Mutating a nanobody against a Flavobacteriaceae endonuclease

The target is an endonuclease from Flavobacteriaceae, or possibly one domain of it: MYYVYILYSASLNKYYVGHTENVDLRLDQHNTKFFKNSWTAHSDDWIIFHTILCESKTQALKIERHIKNMKSRKYYFNLVQYSDIELKLKEKYKD

The starting binder is a nanobody (VHH): EVQLVESGGGLVQPGGSLRLSCAASGRTSSVKTMAWFRQAPGQEREFVAGILLFLDFTLYADSVRGRFTNSRDNSKNTLYLQMNSLRAEDTAVYYCAADDDFNLGKNPSDSDYDYWGQGTLVTVSS

Modelled complex:
Amino acid sequence: MYYVYILYSASLNKYYVGHTENVDLRLDQHNTKFFKNSWTAHSDDWIIFHTILCESKTQALKIERHIKNMKSRKYYFNLVQYSDIELKLKEKYKD
Amino acid sequence: EVQLVESGGGLVQPGGSLRLSCAASGRTSSVKTMAWFRQAPGQEREFVAGILLFLDFTLYADSVRGRFTNSRDNSKNTLYLQMNSLRAEDTAVYYCAADDDFNLGKNPSDSDYDYWGQGTLVTVSS
């Protein structure tokens, strides 16, 4: 099972987009600065803003790239607010 | 620059139907959101329907949900608004709007849109 995730840090007022097989583990890794050279290591208050369960790793990578390319907080809020967007993304990037 | 031209307005009886068109031209590749707004005499401009272009995801105002339908002709850069079961309160000037960002938040506002057409009048009267 693969997830695309969006994290939010209140102290940085920033979002981070990634993919993982385990959202809880990945969140903990960000908050404990496991990725020391990542810019996300500047904060330890990351929270899950949204997650998308994907049908494959390939789908997750395509959806992650799409969301990163949008570069829009408004779009991230749309993803939370309108579940049909997520369904359409999973259909668009279906294997 | 993006240019928007609305058409299809007119006089129609209550219960009737009308289809509005919005033709987009210019630098349309950056446009993420298009929307229909309307303004009745003496009223503020209000959101009617909007669409996120890359997925054809449409949001409708509560007052028109189930009666109005957005659709597109991608080959012509044209957004359509099919208006069915029209009522007297639907009488307004209808405007097409567009923006380079994702402006389908909880309360879409006309101030969030950079590009506007000139409007097309819809009159619903017996």

Residues are numbered sequentially along each chain, not by an antibody scheme. The site is mostly helical. In the binder's CDR2 loop, Leu52, Phe54, Leu55, Phe57 and Leu59 cover target His66, Tyr75, Tyr82, Asp84, Ile85, Lys88 and Leu89. Its CDR3 loop, from Asp101 to Gly105, meets target Met70, Ser72, Lys74, Tyr75 and Tyr82.

All structures and binding changes here are computed by a model, not measured. Each trial mutates the best design so far, called the parent, and is compared with it.

Trial 1 is L55I in CDR2, and computed binding is essentially unchanged. Leucine rests against target Lys88 and Leu89, whereas isoleucine meets Ile85, and binder Phe54 shifts from target Tyr75 to Lys92. One set of packing contacts seems to replace another of similar worth. The starting design remains the parent.

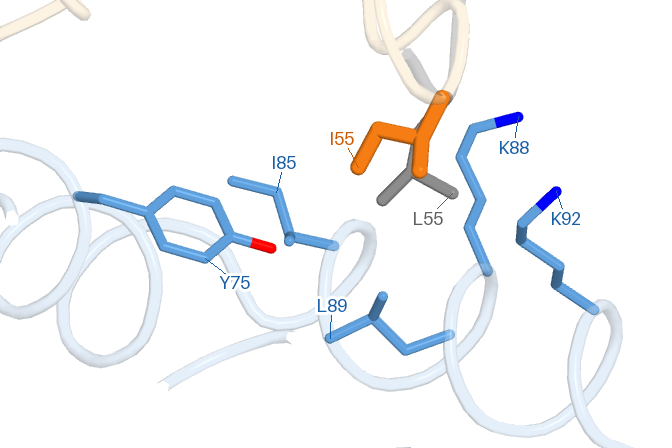
L55I with target Tyr75, Ile85, Lys88, Leu89 and Lys92; close-ups show the old side chain gray, the new one orange and target residues blue. Only one of the repeated predictions is pictured each time, with dashes for its possible hydrogen bonds; the text follows the consensus of the predictions, so the two can differ.

Trial 2 combines F54Y in CDR2 with D101E in CDR3, and the predicted effect is strongly negative. In the parent, Phe54 lies against target His66 and Tyr75, while Asp101 hydrogen-bonds to target Ser72 and touches Lys74. The variant cannot be placed reliably, so neither the added hydroxyl nor the longer acid can be singled out.

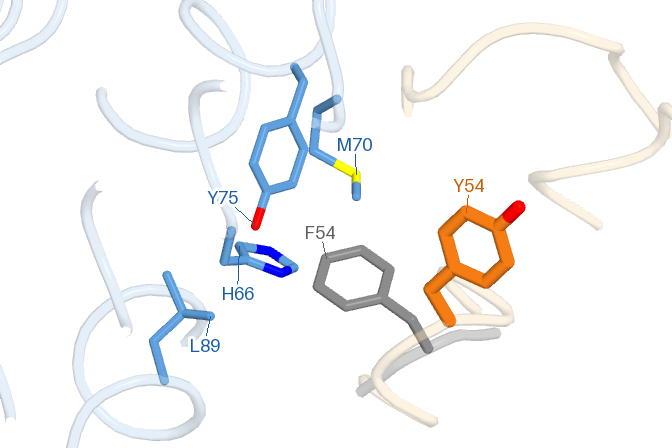
F54Y with target His66, Met70, Tyr75 and Leu89.

Trial 3, F54M with N103H, is predicted to destabilize the complex severely. It replaces both the ring facing target His66 and Tyr75 and the CDR3 asparagine that hydrogen-bonds to target Lys74. Either loss could matter, but there is no trustworthy pose to examine.

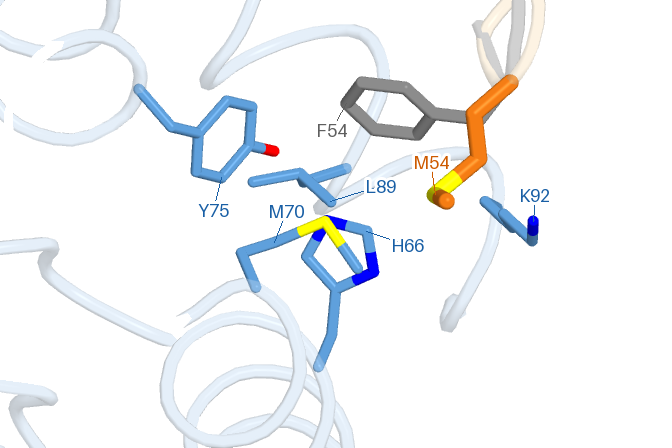
F54M beside target His66, Met70, Tyr75, Leu89 and Lys92.

In trial 4, L55D, computed binding goes down sharply. An acid might seem a match for target Lys88, but the leucine also contacts target Leu89, and burying a carboxylate beside hydrocarbon is costly. That reading is tentative, since the variant's position on the target is uncertain.

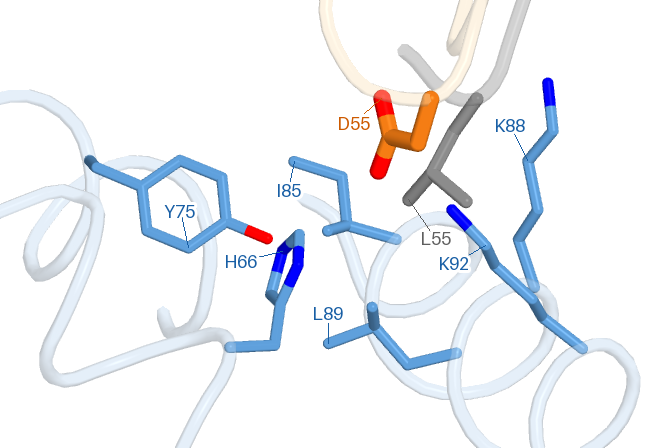
L55D with target residues including Ile85, Lys88 and Leu89.

Trial 5, F54R, is expected to reduce affinity greatly. A flexible, charged chain probably fits poorly where the phenyl ring meets target His66 and Tyr75, although no dependable structure emerges to confirm this.

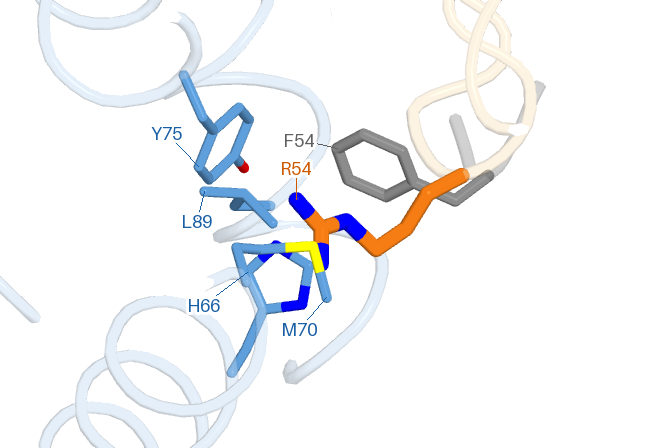
F54R laid onto the parent's pose, with target His66, Met70, Tyr75 and Leu89.

Trial 6 makes L104I in CDR3, and the predicted effect is positive. Binder Leu104 and Gly105 both hold target Tyr82 through backbone hydrogen bonds in the parent. These give way to packing between Ile104 and that tyrosine, suggesting that a side chain branched nearer the backbone fits the ring better. L104I is carried forward.

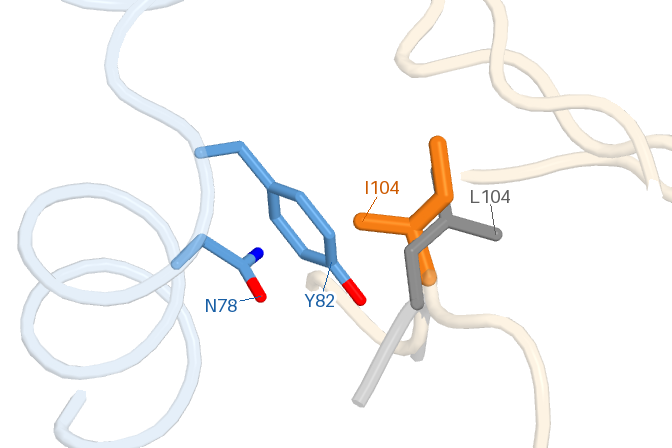
L104I with target Asn78 and Tyr82.

Trial 7, L59S in CDR2, is predicted to destabilize the complex. Leucine leans on target Tyr82, which serine hardly reaches. Binder Ile104 gains a backbone hydrogen bond to that tyrosine, while Phe102 loses one to target Asn78. The likely cost is lost hydrophobic cover on the ring.

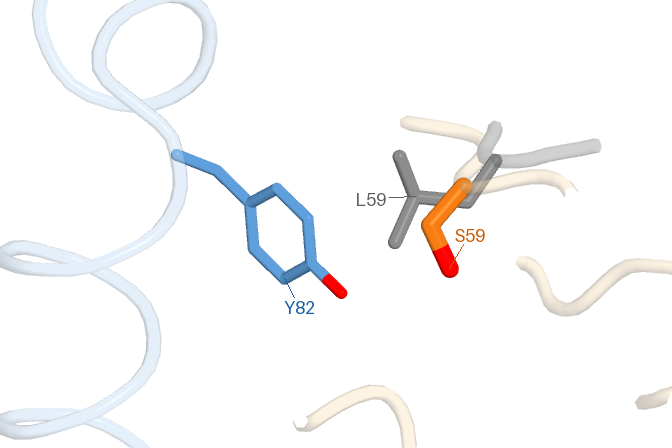
L59S beside target Tyr82.

Trial 8 makes F54Y alone, and computed binding drops steeply. Tyrosine keeps the contact with target His66 but loses Tyr75, and a new backbone hydrogen bond from binder Lys106 to target Tyr82 does not compensate. The hydroxyl apparently keeps the ring from seating as phenylalanine does.

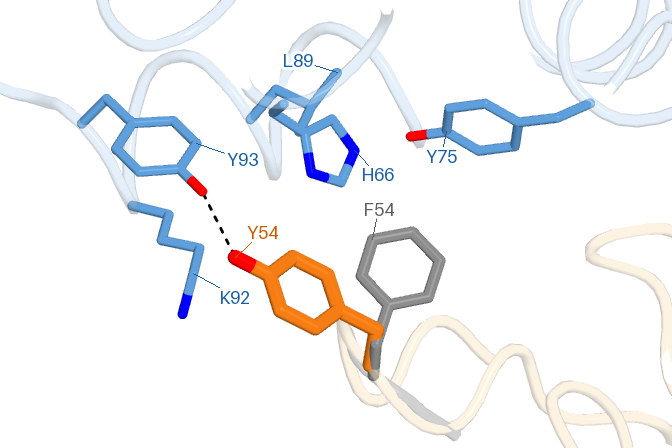
F54Y with target His66, Tyr75, Leu89, Lys92 and Tyr93.

Trial 9, N103G, is expected to enhance affinity. Asparagine in this parent lies against target Lys74, whereas glycine only grazes Ser72, Lys74, Tyr75 and Asn78. Binder Leu52 now reaches target Tyr75, Phe54 reaches target Met70, and the Ile104 backbone hydrogen-bonds to target Asn78. In exchange, binder Leu55 leaves target Lys88, and Phe102 leaves target Ser72 and Tyr75. Glycine's small size and backbone freedom may let both loops settle differently. N103G joins L104I in the parent.

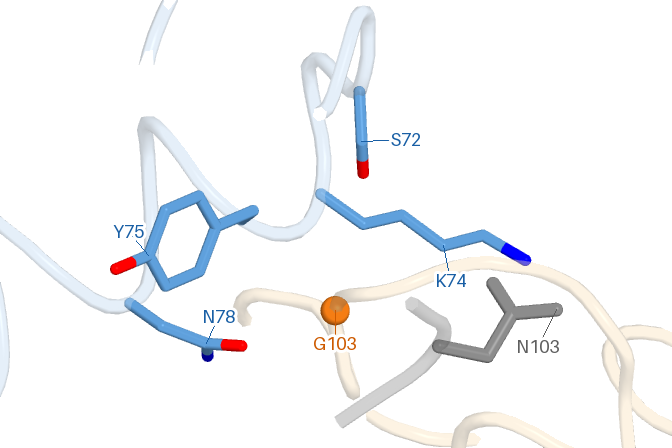
N103G, with the old binder laid onto the new pose, near target Ser72, Lys74, Tyr75 and Asn78.

Trial 10 pairs F57L in CDR2 with G105W in CDR3, for a large negative predicted effect. Leu57 keeps the contacts with target Asp84, Ile85 and Lys88 but gives up Tyr82. Trp105 presses on that tyrosine and bonds to it through the backbone, replacing glycine's bond to target Asn78. The recent contacts of binder Leu52 with target Tyr75 and Phe54 with target Met70 disappear. The bulky indole may displace the loops, though neither mutation is isolated.

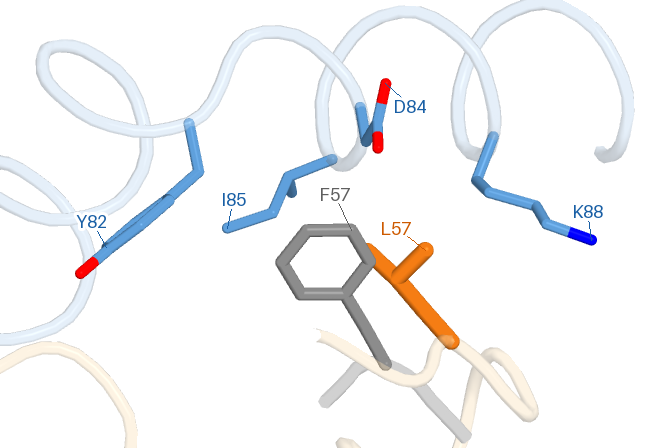
F57L with target Tyr82, Asp84, Ile85 and Lys88.

With G103S in trial 11, computed binding goes far down. Serine forms a hydrogen bond to target Lys74, yet the surrounding contact changes of trial 9 reverse, including the bond from binder Ile104 to target Asn78. Even a small side chain seems to prevent the arrangement that glycine allows.

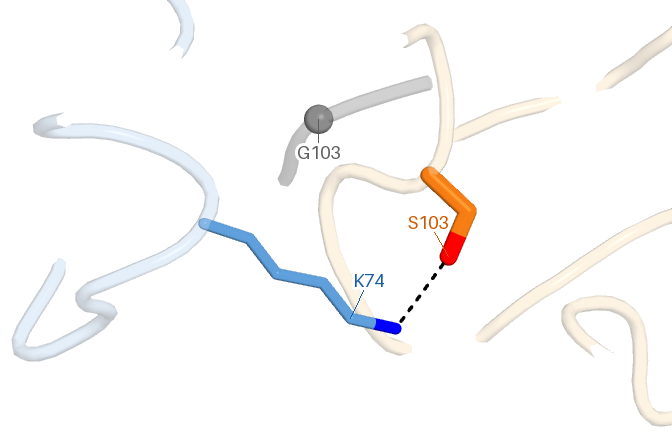
G103S, with the old binder laid onto the new pose, beside target Lys74.

Trial 12, F54S, is expected to reduce affinity. Phenylalanine spans target His66, Met70 and Tyr75, while serine merely brushes Met70. Binder Leu55 moves from target Leu89 to Tyr75, perhaps filling part of the vacated space.

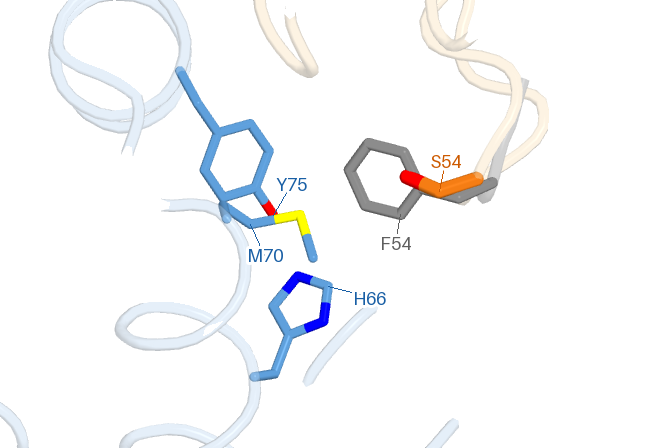
F54S with target His66, Met70 and Tyr75.

Trial 13 combines L55F and D101E and is predicted to destabilize the complex greatly. Phe55 adds target Tyr75, Ile85 and Lys88 to leucine's contact with Leu89. Glu101 keeps the hydrogen bond to target Ser72 and adds a salt bridge to Lys74. However, binder Phe54 loses target Met70 and Tyr75. The local gains may come at that ring's expense, but the two mutations cannot be separated.

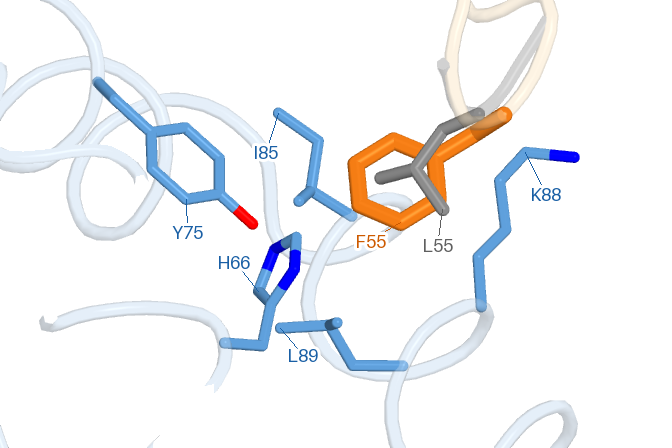
L55F with target His66, Tyr75, Ile85, Lys88 and Leu89.

Trial 14 is F54D, and the predicted effect is about neutral. Aspartate retains the ring's contacts with target His66, Met70 and Tyr75 and hydrogen-bonds to the histidine and tyrosine. Binder Leu52 also picks up target Asn78, and Leu55 target Lys88. These gains plausibly offset the cost of burying a charge. The parent keeps Phe54.

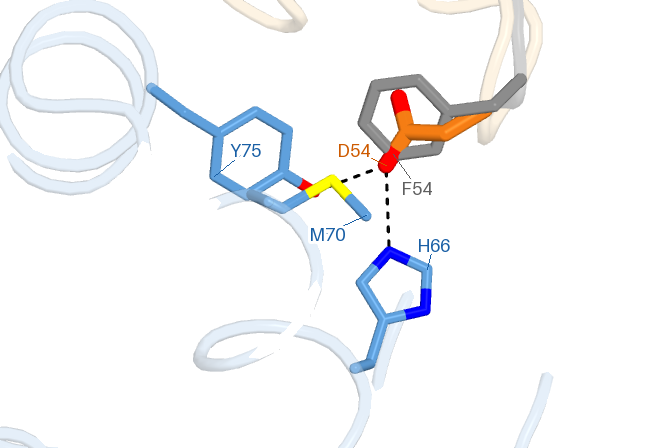
F54D with target His66, Met70 and Tyr75.

In trial 15, L55Q, computed binding falls by a wide margin. Glutamine leaves target Leu89 to hydrogen-bond with His66 and Tyr75. Binder Phe54 loses that tyrosine, and Phe57 loses target Lys88. As with aspartate here, a polar group appears to be a poor substitute for aliphatic packing.

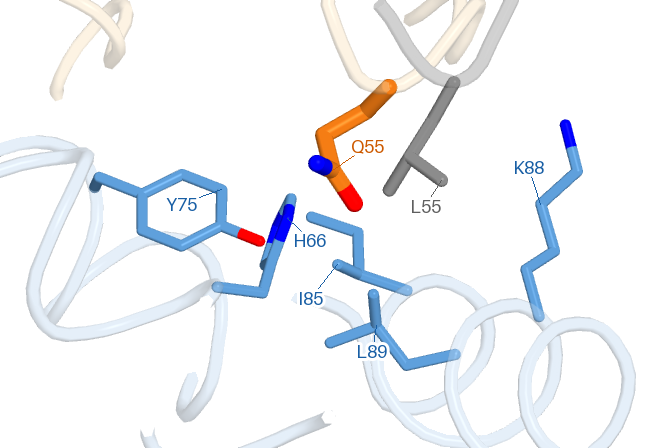
L55Q with target His66, Tyr75, Ile85, Lys88 and Leu89.

Trial 16, F57L with Y113D in CDR3, is predicted to stabilize the complex. Leu57 again keeps target Asp84, Ile85 and Lys88 and releases Tyr82. This time the binder's framework Phe47 takes up that tyrosine, and Leu52 and Leu59 close on target Ile85, although Leu52 leaves target Tyr75 and Gly105 loses its bond to target Asn78. Binder position 113 has no persistent target contact before or after. The smaller leucine may permit closer packing, but an indirect effect of Asp113 is also possible. Both mutations enter the parent.

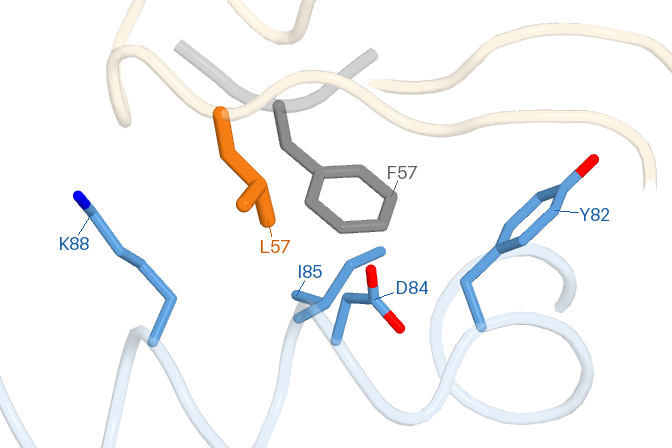
F57L beside target Tyr82, Asp84, Ile85 and Lys88.

Trial 17 repeats F54D on this parent, and it is expected to reduce affinity sharply. Aspartate again hydrogen-bonds to target His66 and Tyr75 and touches Met70 and Tyr75, but it lacks the ring's packing against His66. The contacts do little to explain so large a difference from trial 14. A mutation tolerated in one parent need not transfer to another.

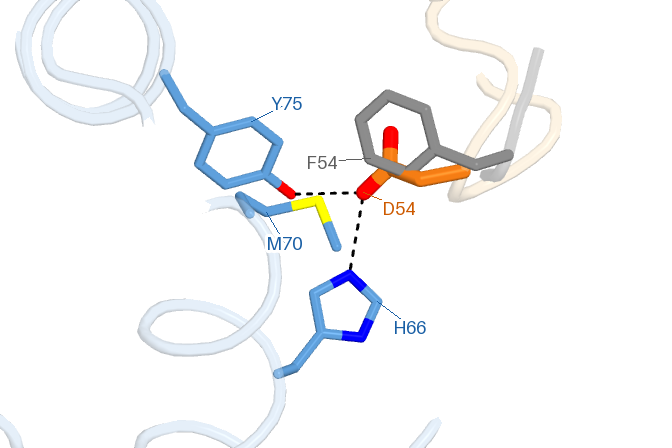
F54D beside target His66, Met70 and Tyr75.

Trial 18, G103N, restores the starting residue, and the predicted effect is strongly negative. Where glycine lightly touches the target, asparagine finds no lasting partner. Binder Asp101 gains a salt bridge to target Lys74, but Phe47 loses target Tyr82, Leu59 loses target Ile85, and framework Arg65 loses its salt bridge to target Asp84. As with serine, a side chain here seems to shift the wider interface.

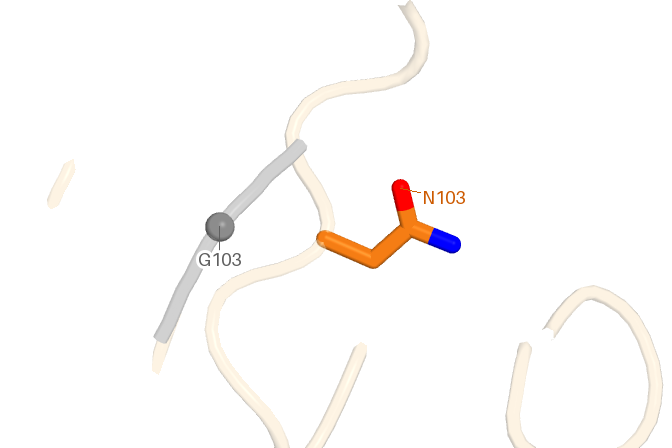
G103N, with the old binder laid onto the new pose and no target residue near enough to draw.

The best design comes from trial 16 and carries F57L, N103G, L104I and Y113D. Its interface is modelled with confidence, and its computed binding is far above that of the start. Its sequence is: EVQLVESGGGLVQPGGSLRLSCAASGRTSSVKTMAWFRQAPGQEREFVAGILLFLDLTLYADSVRGRFTNSRDNSKNTLYLQMNSLRAEDTAVYYCAADDDFGIGKNPSDSDDDYWGQGTLVTVSS

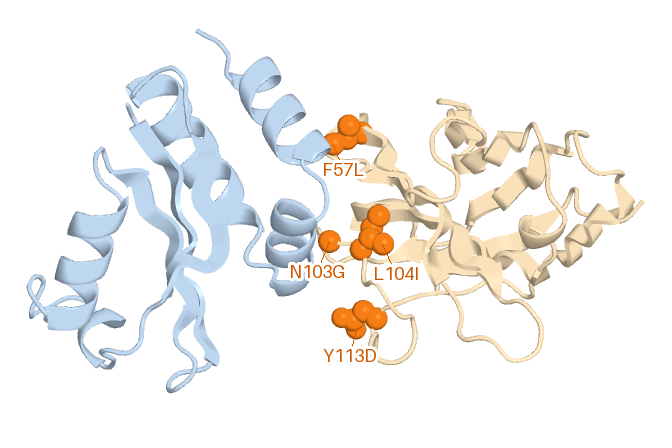
The final complex, with the target pale blue, the binder pale orange and side chains that differ from the start as orange spheres.

Against this target, the predictions favor a hydrophobic CDR2 face. Binder Phe54 covers target His66, Met70 and Tyr75, and no replacement tried improves on it. Position 55, near target Leu89, suits leucine or isoleucine. Binder leucines 52, 57 and 59 gather around target Ile85, with Leu59 and Phe47 covering target Tyr82, though Leu57 is supported only together with Asp113.

In CDR3, the predictions favor glycine at 103 and isoleucine at 104, whose backbone bonds to target Asn78. Binder Phe102 rests on target Met70, Lys106 meets target Gln81, and Asp101 hydrogen-bonds to target Ser72. Salt bridges, not themselves tested by mutation, join binder Asp99 and Asp114 to target Lys74 and binder Arg65 to target Asp84.

The binder changes to avoid, on these predictions, are tyrosine, arginine or serine at 54, aspartate there in the final design, polar residues at 55, serine at 59 and a side chain at 103. G105W, L55F and D101E are suspect, but appear only in pairs. An added hydrogen bond or salt bridge is not enough to raise computed binding when the packing around it is disturbed.